# Side-chain swaps in a minibinder against a hydrolase

The target was a hydrolase, with this sequence: MIRETLTIAVDFDGTIVEDEYPSIGRPIIFAFETIKKLQDEGHRLILWTYRKGRALEEAVKFCNENGIVFYAVNKSFPEEEFDGSYSRKINADVFIDDRNIGGLKSWGEIYQQLIGELTPTKTKTQKKGFFSFLK

The starting minibinder had this sequence: NPEGGTPAQRRRRERRRILIRDLEYNIKFFTNLLKNADPDEDPEFLKSVRKDIKKLKKMLKEAKAQ

Predicted structure:
């Protein structure tokens, strides 16, 4: 089943900006442009960051100043309350984090990969063949 | 069919609904920040937060008026 939109959990330090925690580092090239494009295409953006308190508030504000509004912050949905009713793991379709196995790709490559998840391509066929040999 | 519309029209309505919900959440996020803040701790930051709320509310009004 091919989805038209995704819920995307995105980290902040080392992913949107260079990691200068607790300060806000320089925006990573094309990060905000790419994220804004995903937002404009109707994808839900969750900010999923280790930041808390004022450092978190500053990060959200910085993203808002750069044209990004979040579906939720450190939550799976806006109304979520952490009262034991829900898993602490964020419920998202895709996770973008510089600590992903393999590291962070360029934001141009991230966008192309996300589009590939929505639209079947010949790359999907090649991936199947490769996995068949490893299984 | 009034609910049918073209696929582009349906997608535009859905994107508008998503934008409105996200704006409301971000306004709530900062409004709660102000409610719980110590007004003497970081007044320049709180002032800038109030400016952001005004901008977000303007965007929300525009999105709803579409």
């Amino acid at each position: 089943m091919i989805r038209e939109t995704l819920t995307i959990a995105v980290d902040f330090d080392g992913t949107i900006v260079e990691d200068e925690y607790p300060s806000i580092g320089r925006p990573i090239i094309f990060a905000f442009e790419t994220i804004k494009k995903l937002q404009d295409e109707g994808h839900r953006l969750i900010l999923w960051t280790y930041r808390k308190g004022r450092a978190l508030e500053e990060a959200v504000k910085f993203c808002n100043e750069n044209g990004i509004v979040f579906y939720a912050v450190n939550k799976s949905f806006p109304e979520e309350e952490f009262d034991g009713s829900y898993s602490r793991k964020i419920n998202a379709d895709v996770f973008i984090d510089d600590r992903n196995i393999g590291g962070l790709k360029s934001w141009g490559e991230i966008y192309q990969q996300l589009i590939g998840e929505l639209t079947p391509t010949k790359t999907k066929t090649q991936k199947k063949g490769f996995f068949s040999f490893l299984k | 069919n009034p609910e049918g519309g073209t696929p582009a029209q349906r997608r535009r309505r859905e994107r508008r609904r998503i934008l409105i919900r996200d704006l409301e959440y971000n306004i709530k996020f900062f409004t709660n920040l102000l409610k719980n803040a110590d007004p003497d701790e970081d007044p320049e930051f709180l002032k800038s937060v109030r400016k952001d709320i005004k901008k977000l509310k303007k965007m929300l009004k525009e999105a709803k008026a579409q």

All structures, gains, losses and neutral outcomes described here were computed, not measured.

## Trial 1: Y25S

Y25S, in the binder's first helix, caused a large predicted loss. The tyrosine had rested against target Y71, A72, V73 and P78 and hydrogen-bonded to the V73 backbone. With serine, the binder could not be placed reliably, probably because so short a side chain cannot cover that loop.

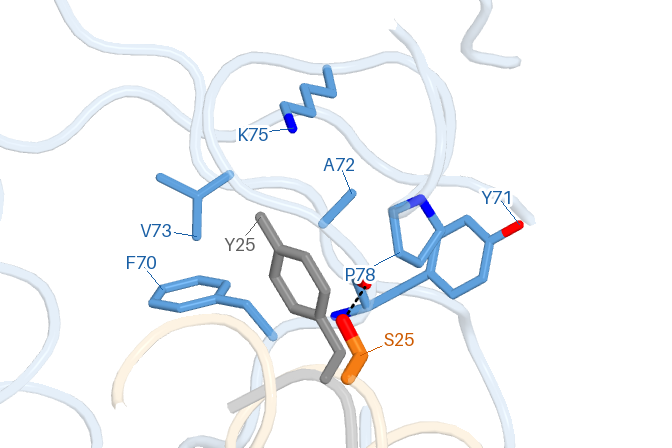
Y25S is shown beside target F70 to V73, K75 and P78, with the old side chain in gray, the new one in orange and target residues in blue. These views use one predicted model apiece and draw its polar contacts as dashes; only those that persist from model to model count as bonds in the text.

## Trial 2: L56K

L56K, in the second helix, was predicted to weaken binding sharply. Leucine had only grazed target N64 and V69, yet the lysine variant had no dependable binding position. Such faint contacts did not explain the loss, though leucine may have helped hold the binder's helices together.

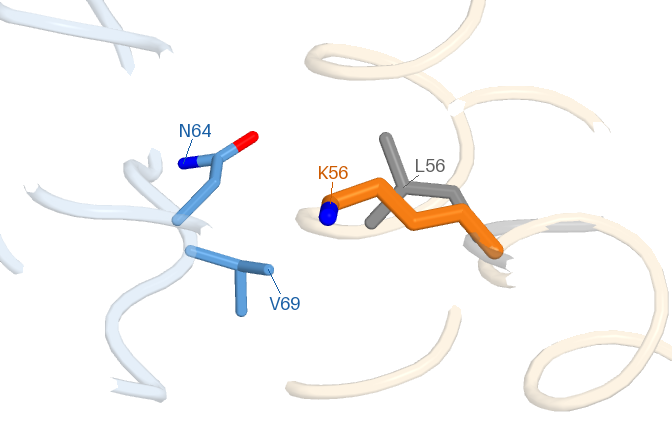
L56K is shown with target N64 and V69.

## Trial 3: D52S/L56F

The second-helix pair D52S/L56F made a far poorer predicted binder. Binder D52 had formed a salt bridge with target K61 while lying near the like-charged E65. Serine removed that charge and phenylalanine added bulk a turn away. No trustworthy complex emerged, and either swap could have been responsible.

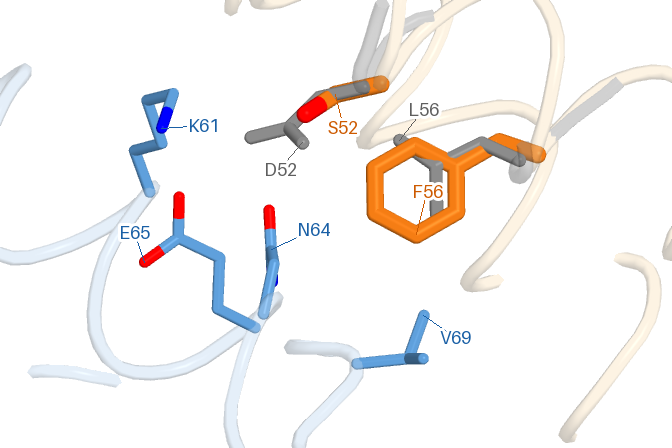
D52S/L56F is shown with target K61, N64, E65 and V69.

## Trial 4: F45Y

F45Y, in the second helix, gave a predicted loss. Phenylalanine had lain against R54, E57, E58 and K61 on a target helix, whereas tyrosine packed only against R54 and hydrogen-bonded to E57. The salt bridge to target R54 passed from binder D42 to binder E41, and binder S48 lost its hydrogen bond to target K61. Accommodating the hydroxyl seemed to cost more than its new bond returned.

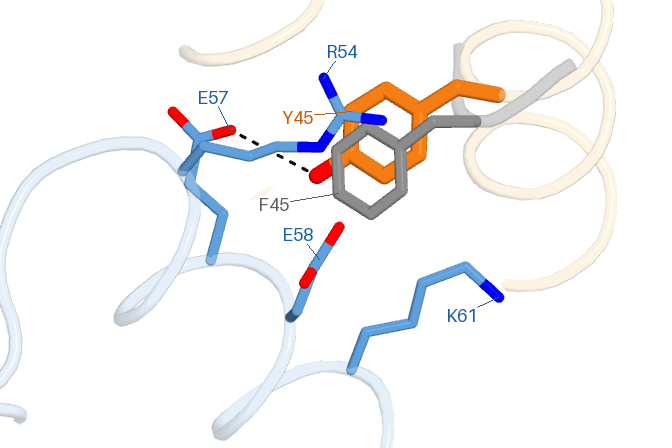
F45Y is shown with target R54, E57, E58 and K61.

## Trial 5: D22I/L33R

Together, the first-helix swaps D22I/L33R were predicted to weaken binding. Isoleucine kept contact with target V69 and Y71 but traded F70 for F131. Arginine formed a salt bridge with target E57, which leucine had simply touched, but also approached the positive target R54. The binder shifted as well, so the loss could not be assigned to one swap.

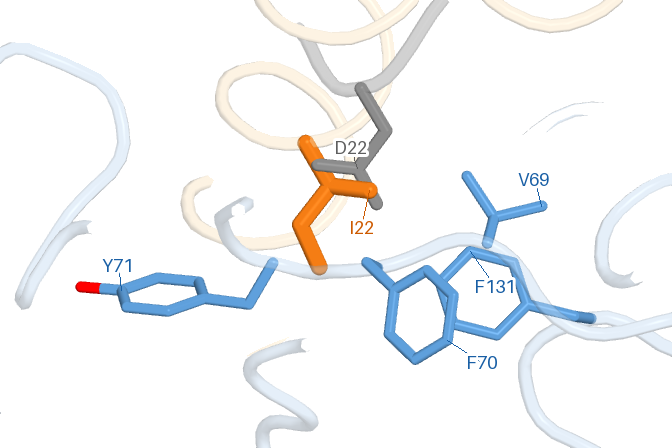
D22I is shown with target V69, F70, Y71 and F131.

## Trial 6: L56F

On its own, L56F produced a large predicted loss, leaving the binder's placement uncertain. This swap was therefore sufficient for a loss like that in trial 3. Since both lysine and phenylalanine fared badly, this second-helix position probably needed leucine's particular size and nonpolar shape.

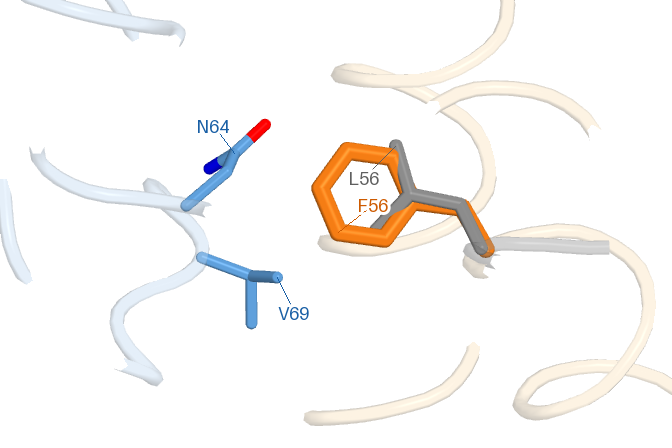
L56F, laid onto the incumbent's pose, is shown with target N64 and V69.

## Trial 7: L19W

L19W, in the first helix, brought a predicted gain and became the incumbent. Leucine had scarcely reached target V69, while tryptophan settled against both V69 and Q39. Binder L23 also came into contact with V69. The broad indole ring apparently covered surface that leucine had left open.

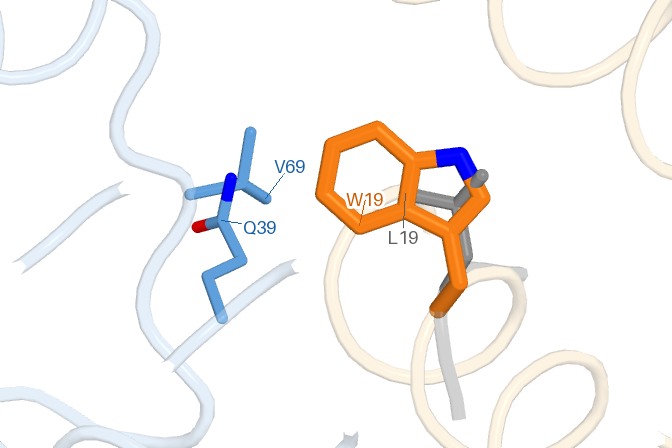
L19W is shown with target Q39 and V69.

## Trial 8: F45L

F45L made a much poorer predicted binder than the new incumbent. The second-helix phenylalanine had been touching target R54, E58 and K61, and with leucine no convincing complex was found. Taken with F45Y, this suggested that the aliphatic stems of those charged residues suited a flat ring without a polar tip.

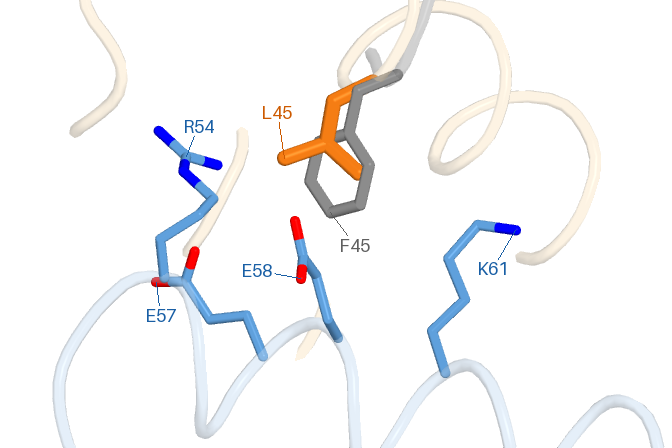
F45L is shown with target R54, E57, E58 and K61.

## Trial 9: I18N/S48W

I18N/S48W, with one swap in each helix, led to a predicted loss. Binder I18 had brushed target G42 and R44, but asparagine made no lasting contact. Tryptophan replaced serine's hydrogen bond to target K61 with packing, and binder V49 lost touch with that lysine. Disturbance around K61 was a plausible cause, although I18N may have contributed.

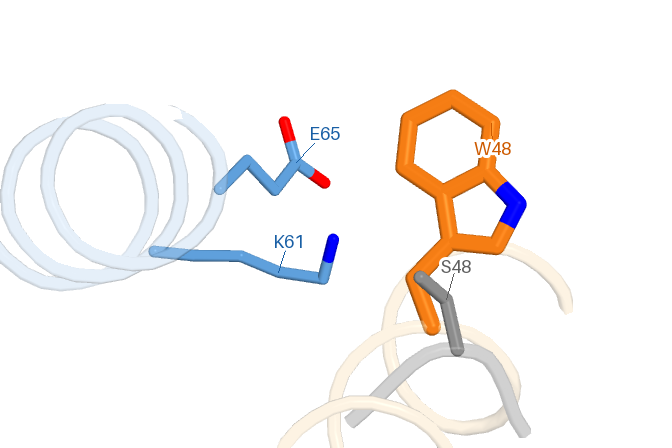
S48W is shown with target K61 and E65.

## Trial 10: L33H

L33H, late in the first helix, was predicted to weaken binding. Histidine touched target E57 as leucine had, so the local contact did not explain the result. Elsewhere, binder F29 gained contact with target L56, but binder F45 and V49 both came away from target K61, which may have mattered more.

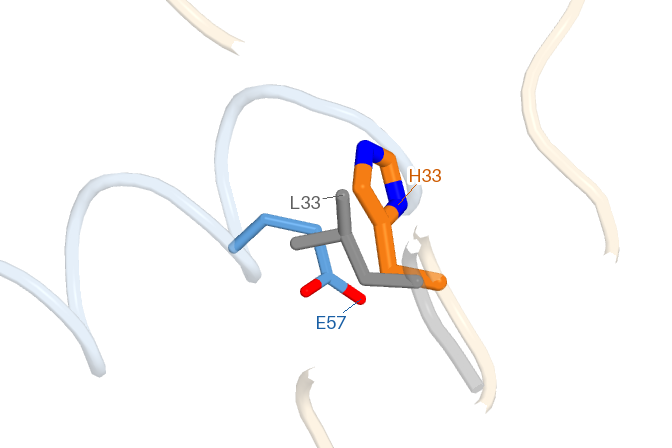
L33H is shown with target E57.

## Trial 11: Y25F

The Y25F variant was a poorer predicted binder. Its first-helix ring still lay against target Y71, A72, V73 and P78, and even reached F70, but the hydrogen bond to the V73 backbone was gone. The hydroxyl thus appeared valuable here, in contrast to binder position 45.

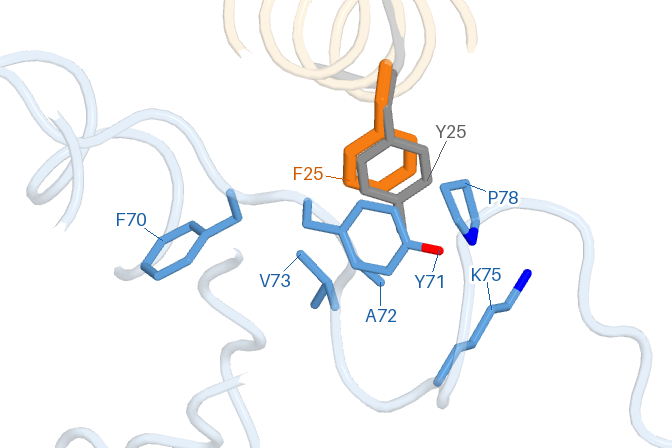
Y25F is shown with target F70 to V73, K75 and P78.

## Trial 12: D22P/D52L

D22P/D52L was predicted to strengthen binding, and both swaps joined W19 in the incumbent. In the first helix, proline touched target V69 and Y71 but no longer F70. In the second, leucine gave up the salt bridge to target K61, packed against K61 and N64, and removed a negative charge near target E65. Shedding carboxylates that are costly to bury may have helped, but neither swap was tested alone.

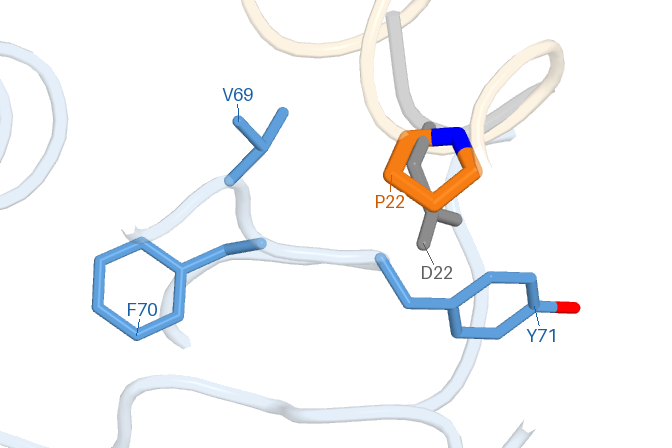
D22P is shown with target V69, F70 and Y71.

## Trial 13: P22S

P22S yielded a predicted gain, so serine replaced proline in the incumbent. It kept contact with target V69 but not Y71. Meanwhile, binder E14 gained a hydrogen bond to target T5 and a salt bridge with target R44, and binder R15 regained contact with target E41. Proline lacks the amide hydrogen that a regular helix uses, so removing it may have let the first helix seat better.

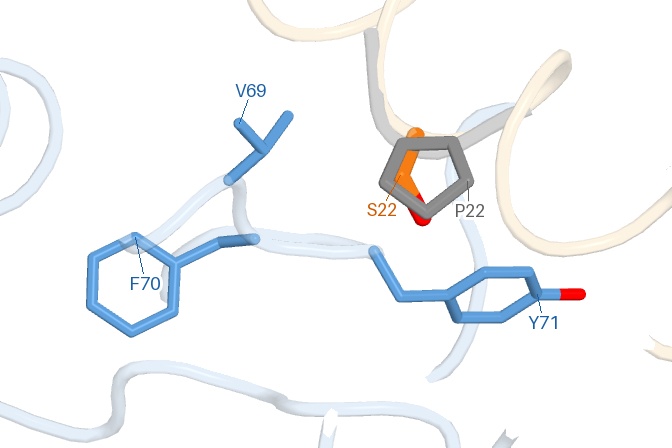
P22S is shown with target V69, F70 and Y71.

## Trial 14: I18V/N26H

A predicted loss followed the first-helix pair I18V/N26H. Valine still touched target R44 but fell short of Y71, which isoleucine had reached. Histidine preserved asparagine's hydrogen bonds to target N64 and the F70 backbone and added packing against F70. Binder E14 lost its bond to target T5, and binder R21 drew near the like-charged target R44. Either swap could have caused these changes.

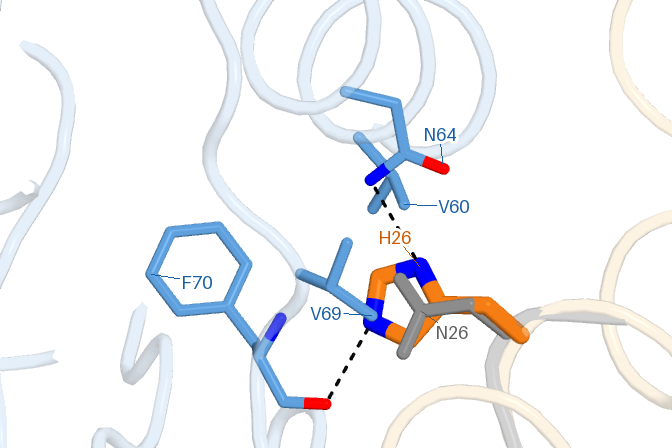
N26H is shown with target V60, N64, V69 and F70.

## Trial 15: E24R

E24R left predicted binding essentially unchanged, and the incumbent stayed. Neither side chain at this first-helix position engaged the target consistently, which probably explained why reversing the charge was tolerated.

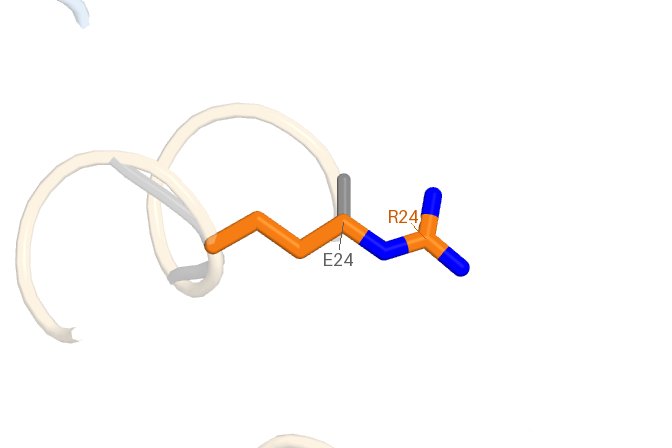
E24R is shown with no target residue near enough to draw.

## Trial 16: R11F/E14L

R11F/E14L, early in the first helix, was predicted to be roughly neutral and was not carried forward. Arginine had touched target I2, whereas phenylalanine touched T5. Leucine gave up glutamate's polar bonds to target T5 and R44, while binder R15 exchanged contact with target E41 for a hydrogen bond to the target D40 backbone. These changes may have offset each other, or this end of the helix may have mattered little.

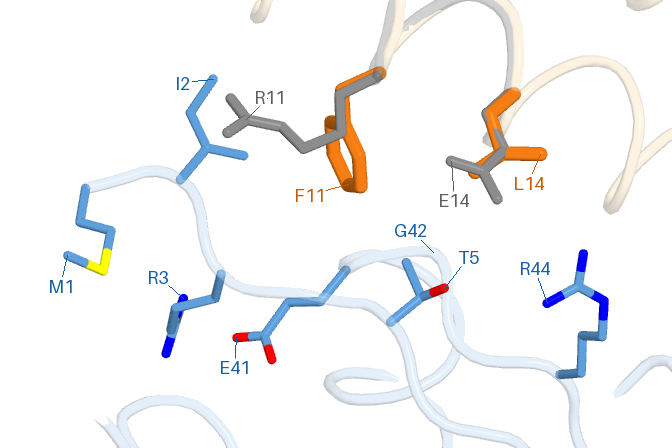
R11F/E14L is shown with target M1, I2, R3, T5, E41, G42 and R44.

## The final design and what the target favored

The best design, from trial 13, carried L19W/D22S/D52L and was a far better predicted binder than the start.

Its sequence was: NPEGGTPAQRRRRERRRIWIRSLEYNIKFFTNLLKNADPDEDPEFLKSVRKLIKKLKKMLKEAKAQ

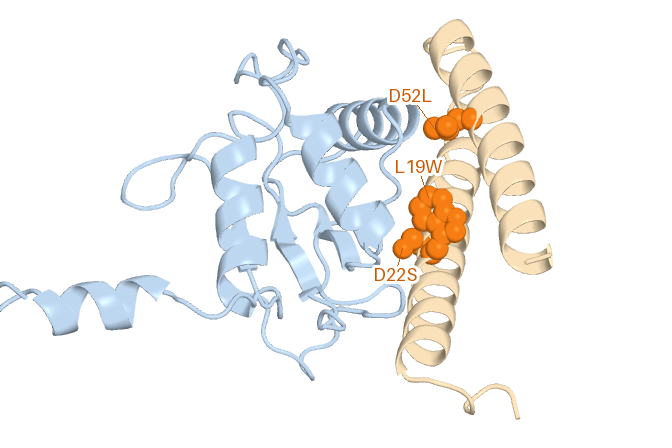
The final complex is shown with the target in pale blue, the binder in pale orange and the side chains changed by L19W/D22S/D52L as orange spheres.

The predictions favored a binder covering both the target loop from V69 to P78 and the target helix from R54 to N64. On the loop side, they preferred tyrosine at binder position 25, for its ring and hydroxyl, and tryptophan at 19, spanning target Q39 and V69. Small, uncharged serine suited position 22. Binder N26 linked loop and helix through hydrogen bonds, though it was never varied alone.

Along the target helix, the predictions favored phenylalanine at binder position 45 and leucine at 33, with leucine at 52 supported only as part of a pair. Binder F29, F30, S48 and V49 completed the contacts around target V60 and K61.

The models argued against shrinking binder Y25 or removing its hydroxyl, replacing F45 with tyrosine or leucine, putting histidine at 33, and keeping proline rather than serine at 22. They also strongly disfavored lysine or phenylalanine in place of binder L56, even though it hardly touched the target.